The target is a ribosome recycling factor domain-containing protein.

Target sequence: MIRLSIPALTEERRKELVKVLNNKAEEGRIALRNVREDALKEVQNMEKEGLISEDDKFRAKEKLQGVIDEYNKKVEEIREKKEKDIMTV

Starting minibinder: MEEEDEERAEEEFLREAEEFEREVEELADQESNELSGSDTLRIPVKVIKAILRMLIEILEARGVGAKAARKLISSFREILRKIFDSFFR

The predicted pose of the binder on its target:
């Protein structure tokens, strides 16, 4: 029977693209986690060496987390937008 | 001289990061409808730039000078290099 149409193949392709999208978003989140860890190490080193105060360290760690949270949100926003684009023709 | 070398190194790092960011954006524009990792790689670079600027501002507010800022910039140059390696290799 030749009732199978291109839309059915397109839908399977769309699901595959969403899987790739989710993998790429996870790669981005992993990269952000690694950057956070490296930056936290530098903040702690600066305080240990006496370059900044303990109060400066706590403020820097708070701002660092805020920047990381902001960009994790942007990764998810990009993922959601691209998923919608893929699933809605 | 040392302070000016440090400011020059910071400016060179920021310029390098901006050029890498632009190169990633150009690659993303050339990609097909398939999703790529270029958006997810660009975001970590922006985070690295934001964090470095925040930490430099803290050091400047403390009057902590050339050696500390140069060491911090060198550490962040290494972080940026890791991003380059993961994207271009």
């Amino acid at each position: 029977m030749i009732r199978l149409s291109i839309p059915a193949l397109t839908e399977e392709r769309r699901k595959e693209l969403v899987k790739v999208l989710n993998n790429k978003a996870e790669e981005g989140r992993i990269a952000l986690r690694n950057v956070r860890e490296d930056a936290l190490k530098e903040v702690q080193n600066m305080e240990k060496e006496g370059l900044i105060s303990e109060d400066d360290k706590f403020r820097a760690k708070e701002k660092l987390q805020g920047v990381i949270d902001e960009y994790n949100k942007k990764v998810e926003e990009i993922r959601e937008k691209k998923e919608k684009d893929i699933m809605t023709v | 001289m040392e302070e000016e070398d440090e400011e020059r190194a910071e400016e060179e790092f920021l310029r390098e990061a901006e050029e890498f960011e632009r190169e990633v954006e150009e690659l993303a524009d050339q990609e097909s409808n398939e999703l790529s990792g270029s958006d997810t790689l660009r975001i970590p670079v922006k985070v690295i730039k934001a964090i470095l600027r925040m930490l430099i501002e803290i050091l400047e507010a403390r009057g902590v000078g050339a050696k500390a800022a140069r060491k911090l910039i060198s550490s962040f140059r290494e972080i940026l290099r890791k991003i380059f390696d993961s994207f271009f290799r």

All structures and outcomes here are computational predictions, assessed at the binding interface, and none is measured.

## Round 1: Position 54

Met54→Tyr replaces a residue in the binder's helix 2 that rests against target Lys63. With this swap, the binder is predicted to bind about as strongly as before, so the starting design remains the parent, the best design so far. Tyrosine touches target Ala60 as well as Lys63, but contacts lost by binder Ile51 and Ile58 may offset this.

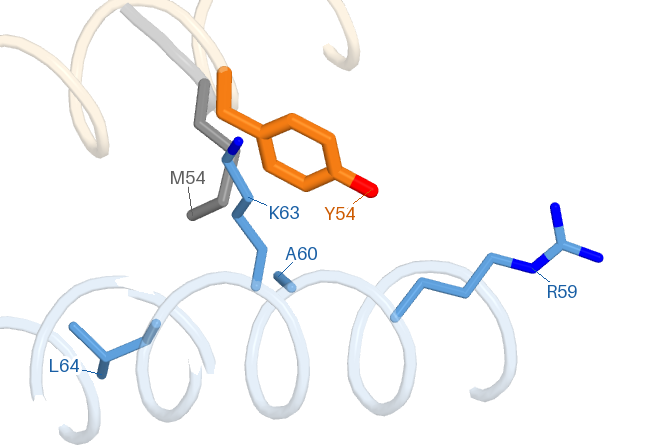
Met54→Tyr, with the old side chain gray, the new one orange, and target Arg59, Ala60, Lys63 and Leu64 blue. Throughout, dashed lines are the polar contacts of just the one model drawn; only those that persist from model to model count as bonds in the text.

## Round 2: Position 35

Leu35→Met changes a binder loop residue with no stable target contact. The variant's modelled interaction loses strength against the parent, which stays. No reliable bound arrangement emerges, so contacts cannot explain the loss.

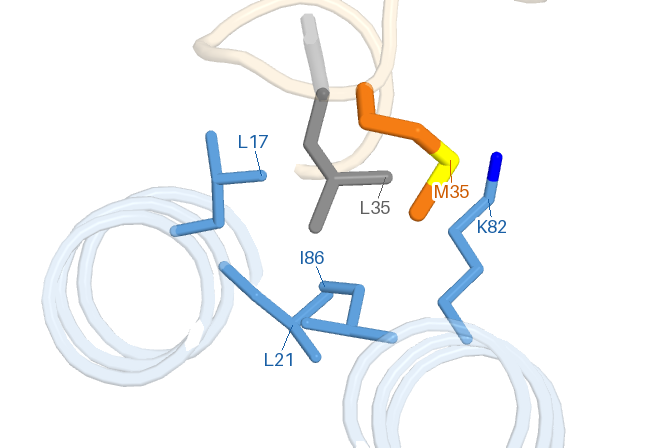
Leu35→Met, overlaid on the parent's pose, with target Leu17, Leu21, Lys82 and Ile86.

## Round 3: Positions 35 and 55

Leu35→Phe alters the same loop residue, while Leu55→Val shortens a helix 2 side chain that touches target Val43. Together they sharply decrease predicted affinity and are dropped. The binder cannot be placed with confidence. Valine may fall short of Val43 or suit the helix less well, though neither swap is isolated.

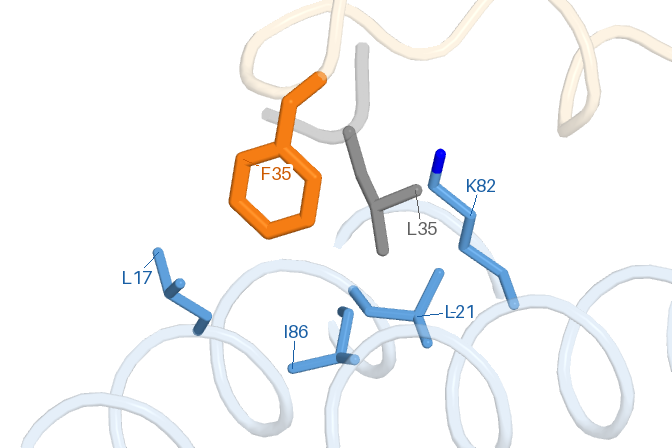
Leu35→Phe with target Leu17, Leu21, Lys82 and Ile86.

## Round 4: Positions 35, 43 and 75

Leu35→Phe now comes with Ile43→Tyr and Ser75→Ala. In helix 2, Ile43 touches target Leu32, Tyr71 and Val75; in helix 3, Ser75 hydrogen-bonds to target Glu42. The computed binding call is a gain, and this variant becomes the parent.

Phe35 reaches target Ile86. Tyr43 leaves target Leu32 but adds Lys74 and Ile78, while Ala75 rests on Glu42 without the hydrogen bond. The aromatic rings plausibly bury more nonpolar surface, although no single swap can take the credit.

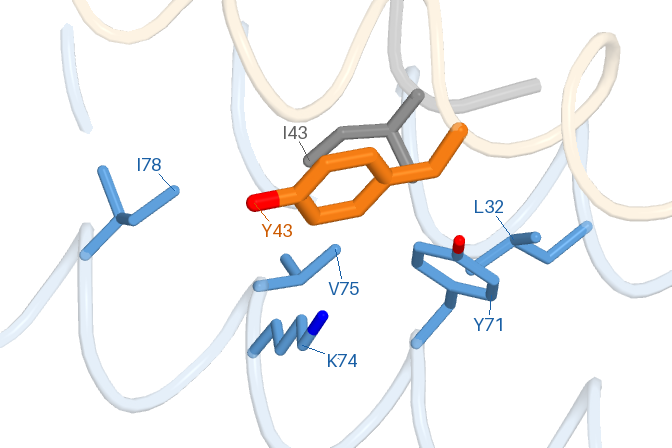
Ile43→Tyr with target Leu32, Tyr71, Lys74, Val75 and Ile78.

## Round 5: Position 62

Arg62→Gln replaces a helix 2 residue that forms a salt bridge with target Asp56 and a hydrogen bond to target Ser53. Bearing this swap, the binder is predicted to bind far less strongly, and the parent stays. Its placement becomes uncertain, probably because the shorter, neutral glutamine cannot supply the charge pair.

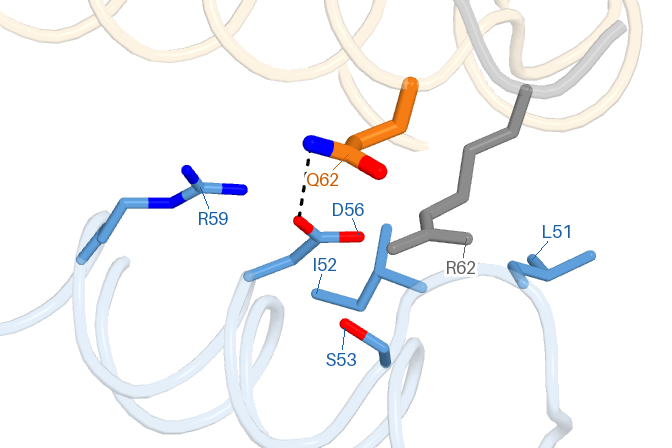
Arg62→Gln with target Ser53, Asp56 and their neighbours.

## Round 6: Positions 34, 44 and 62

The swaps are Glu34→Val, Pro44→Ile and Arg62→Tyr. Loop residue Glu34 has no lasting contact, Pro44 in helix 2 sits against target Ala31 and Leu32, and Arg62 holds target Ser53 and Asp56. The modelled interaction loses much of its strength, so none is kept. No dependable complex emerges. Losing arginine's charge again is a likely cause, though the other swaps may contribute.

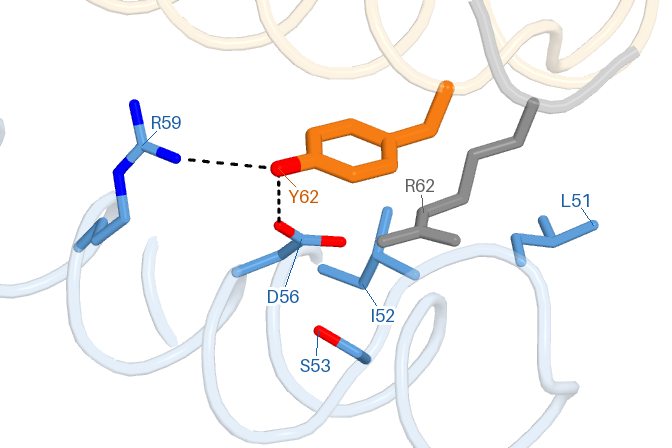
Arg62→Tyr with target Ser53, Asp56 and their neighbours.

## Round 7: Position 76

Phe76→Pro removes a helix 3 ring that lies against target Ala39 and Glu42. The change greatly decreases predicted affinity and is discarded. The bound position is unresolved. Proline lacks the backbone NH needed for helical hydrogen bonding, so it may distort the helix as well as lose the aromatic packing.

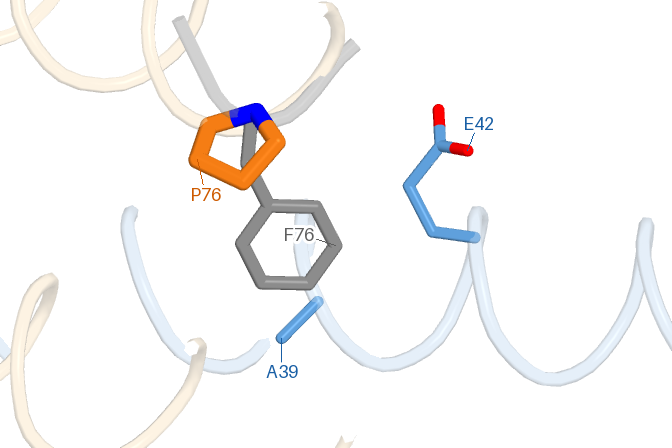
Phe76→Pro with target Ala39 and Glu42.

## Round 8: Position 54

Met54→Tyr returns, now in a parent whose methionine touches target Arg59, Ala60 and Lys63. The computed binding call is a gain, and Tyr54 is carried forward. The ring keeps Ala60 and Lys63 but gains no partner, so contacts alone do not explain the result. Comparison with round 1 suggests that this swap's value depends on the rest of the binder.

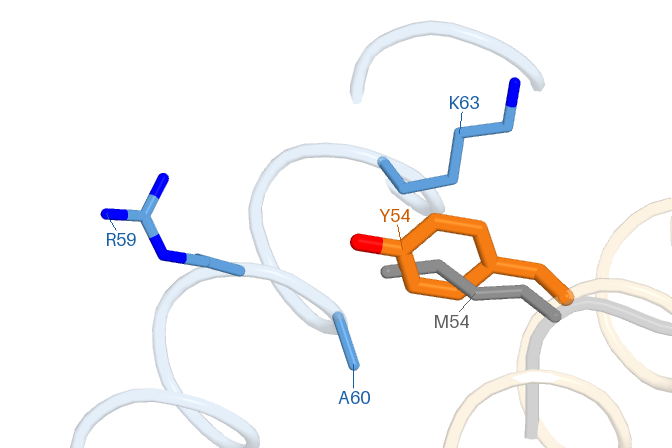
Met54→Tyr with target Arg59, Ala60 and Lys63.

## Round 9: Positions 35, 51 and 83

This round combines Phe35→Ser, Ile51→Asp and Ile83→Val. Phe35 touches target Asp85 and Ile86, Ile51 in helix 2 meets target Lys63 and Leu64, and Ile83 in helix 3 meets target Val35. The binder is expected to bind far less strongly, and the parent stays. No convincing complex is found. Each swap removes nonpolar surface, and burying aspartate beside Leu64 may be especially costly.

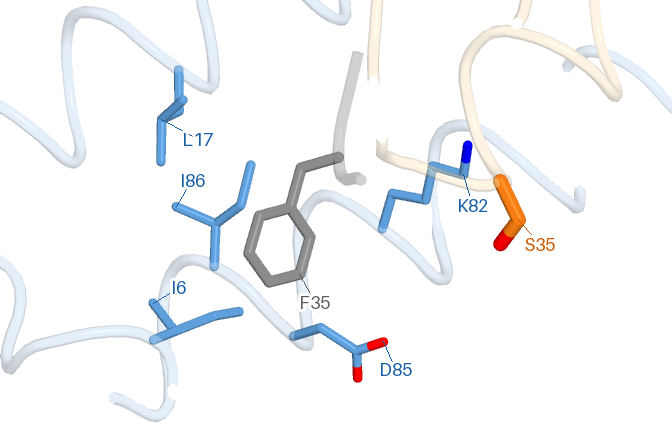
Phe35→Ser, overlaid on the parent's pose, with target Ile6, Leu17, Lys82, Asp85 and Ile86.

## Round 10: Position 59

Leu59→Glu changes a helix 2 residue lying against target Met46. The predicted interaction is far weaker than the parent's, so leucine stays. The variant has no well-defined placement, plausibly because a carboxylate gives up water for little return beside a nonpolar methionine.

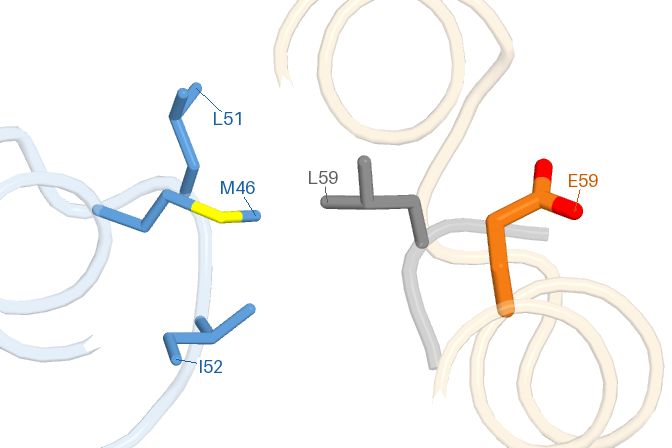
Leu59→Glu with target Met46, Leu51 and Ile52.

## Round 11: Positions 75 and 79

Ala75→Val and Ile79→Ala alter helix 3 residues touching target Glu42 and Asp38, respectively. The pair greatly decreases computed affinity and is dropped. The bound arrangement is uncertain. Branched valine may crowd Glu42, or alanine may leave a gap over Asp38.

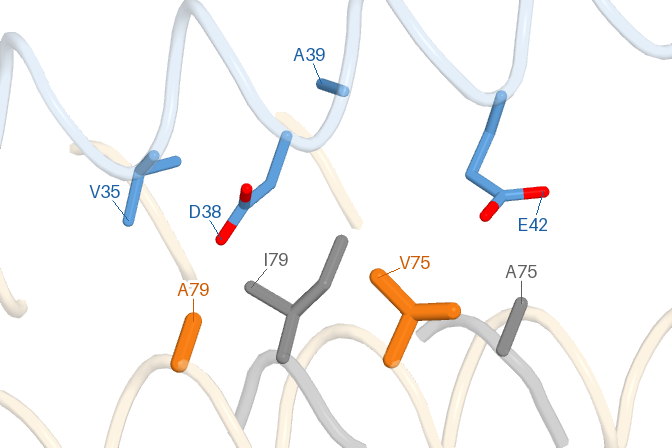
Ala75→Val and Ile79→Ala, overlaid on the parent's pose, with target Val35, Asp38, Ala39 and Glu42.

## Round 12: Positions 40 and 48

Thr40→Ile and Ile48→Thr both lie in helix 2, where Thr40 touches target Val75 and Ile78, and Ile48 touches target Val35. The predicted binding call is a gain, and both enter the parent.

Ile40 keeps those partners and adds target Ala25, while Thr48 only grazes Val35. Elsewhere, binder Phe35 reaches target Val89. Better filling of the nonpolar patch by Ile40 may outweigh the thinner packing at 48, but the swaps are not tested separately.

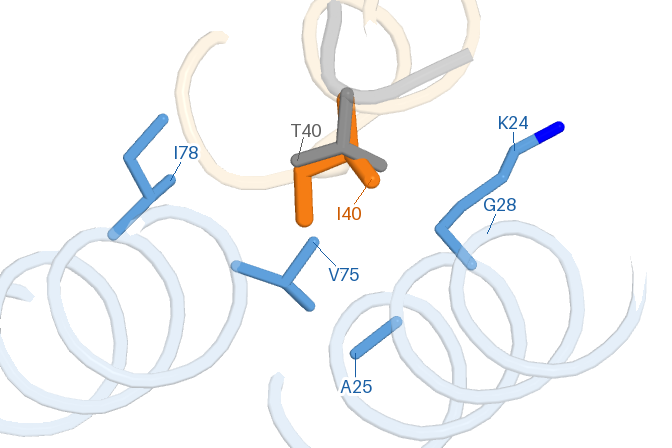
Thr40→Ile with target Lys24, Ala25, Gly28, Val75 and Ile78.

## Round 13: Positions 43, 44 and 65

The swaps are Tyr43→Val, Pro44→Val and Gly65→Pro. Tyr43 spans target Tyr71, Lys74, Val75 and Ile78, Pro44 touches target Ala31 and Leu32, and loop residue Gly65 has no regular partner. The binder is predicted to bind less strongly, and the parent stays.

Val43 retains only Tyr71, and binder Phe35 and Ile40 also lose contacts. Val44 adds target Gly28 and binder Asp39 gains a salt bridge to target Lys82, apparently too little to compensate.

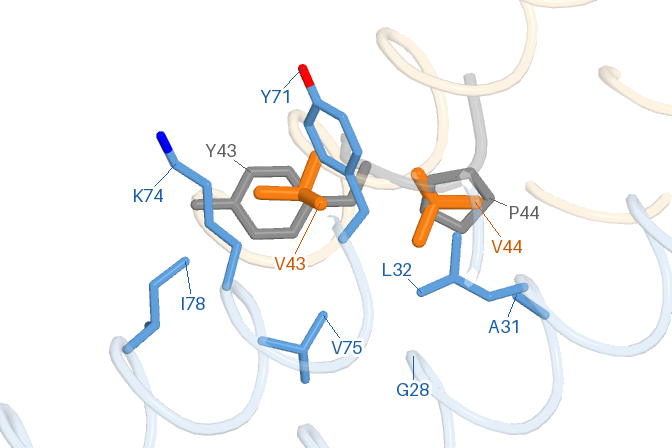
Tyr43→Val and Pro44→Val with target Gly28, Ala31, Leu32, Tyr71, Lys74, Val75 and Ile78.

## Round 14: Positions 31, 55 and 75

Glu31→Leu, Leu55→Asp and Ala75→Glu come together. Glu31 in helix 1 forms a salt bridge with target Lys24, while Leu55 and Ala75 touch target Val43 and Glu42, respectively. The modelled interaction weakens greatly, and none is kept. The complex cannot be modelled reliably. Possible causes are the lost salt bridge, a charge buried against Val43, and repulsion from Glu42.

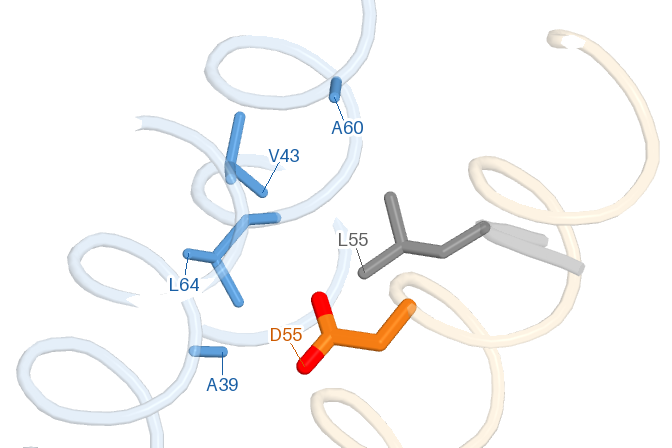
Leu55→Asp, overlaid on the parent's pose, with target Ala39, Val43, Ala60 and Leu64.

## Round 15: Positions 43 and 44

Tyr43→Val and Pro44→Val recur with Gly65 intact, again replacing residues that sit by target Tyr71 and Ala31, respectively. They decrease predicted affinity and are dropped. Contacts shift much as in round 13, with Val43 touching only Tyr71. The loss therefore does not require Pro65. The missing tyrosine ring is a likely cause, though Val44 may share responsibility.

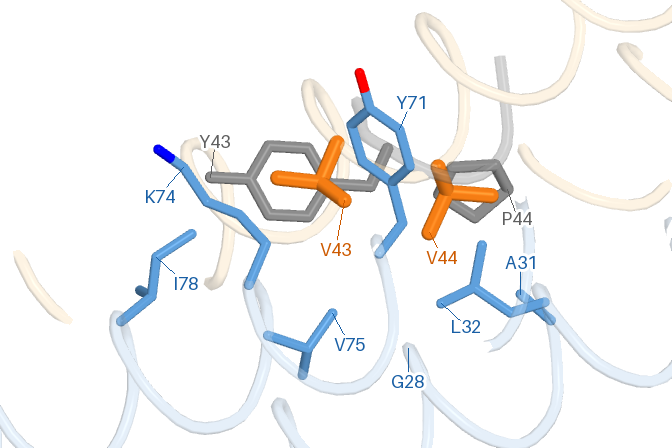
Tyr43→Val and Pro44→Val with target Gly28, Ala31, Leu32, Tyr71, Lys74, Val75 and Ile78.

## Round 16: Position 40

Ile40→Trp enlarges the side chain touching target Ala25, Val75 and Ile78. The computed binding call is a loss, so isoleucine stays. Tryptophan keeps these partners and adds target Lys24, but binder Phe35 loses target Asp85, Ile86 and Val89. The bulky ring may displace the nearby binder loop, costing more than it adds.

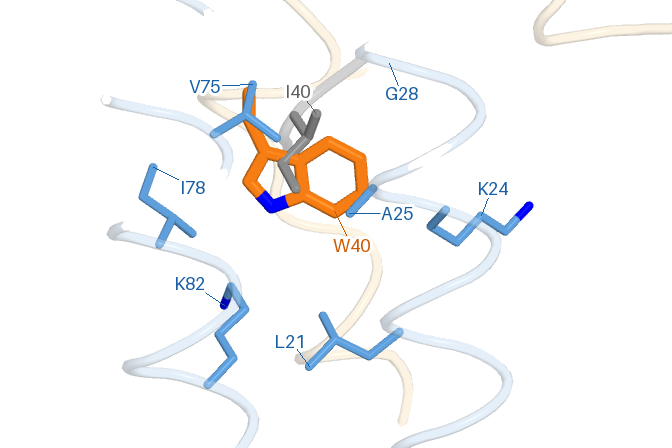
Ile40→Trp with target Lys24, Ala25, Val75, Ile78 and their neighbours.

## The resulting design

The round 12 variant is the best overall, with a confidently modelled interface and far better predicted binding than the start. It carries Leu35→Phe, Thr40→Ile, Ile43→Tyr, Ile48→Thr, Met54→Tyr and Ser75→Ala.

Final sequence: MEEEDEERAEEEFLREAEEFEREVEELADQESNEFSGSDILRYPVKVTKAILRYLIEILEARGVGAKAARKLISAFREILRKIFDSFFR

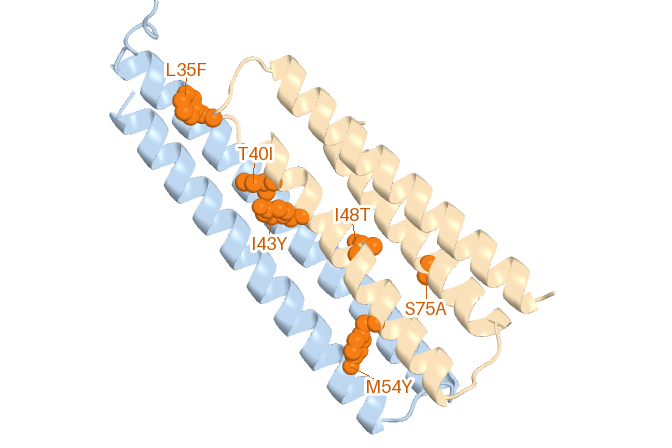
The final complex, with the target pale blue, the binder pale orange, and side chains that differ from the start as orange spheres.

## What the target wants

The predictions favor a largely nonpolar face on binder helix 2: medium-sized Ile40 by target Ala25 and Val75, aromatic Tyr43 along target Tyr71 to Ile78, and aliphatic Val47, Ile51, Leu55 and Leu59. Tyr54, against target Ala60 and Lys63, is the only swap to give a gain alone, and does so only after other changes.

Around this face, they favor loop residue Phe35 near target Ile86 and an unbroken helix 3 bearing small Ala75 and larger, nonpolar Phe76 and Ile79. Binder Arg62 pairing with target Asp56 is the best-supported charge interaction; binder Glu31 and Lys82 also pair with target Lys24 and Asp38.

The predictions disfavor losing Arg62, proline at 76, tryptophan at 40, methionine at 35 and glutamate at 59. Combined swaps also argue, less directly, against aspartate at 51 or 55 and against valines at 43 and 44.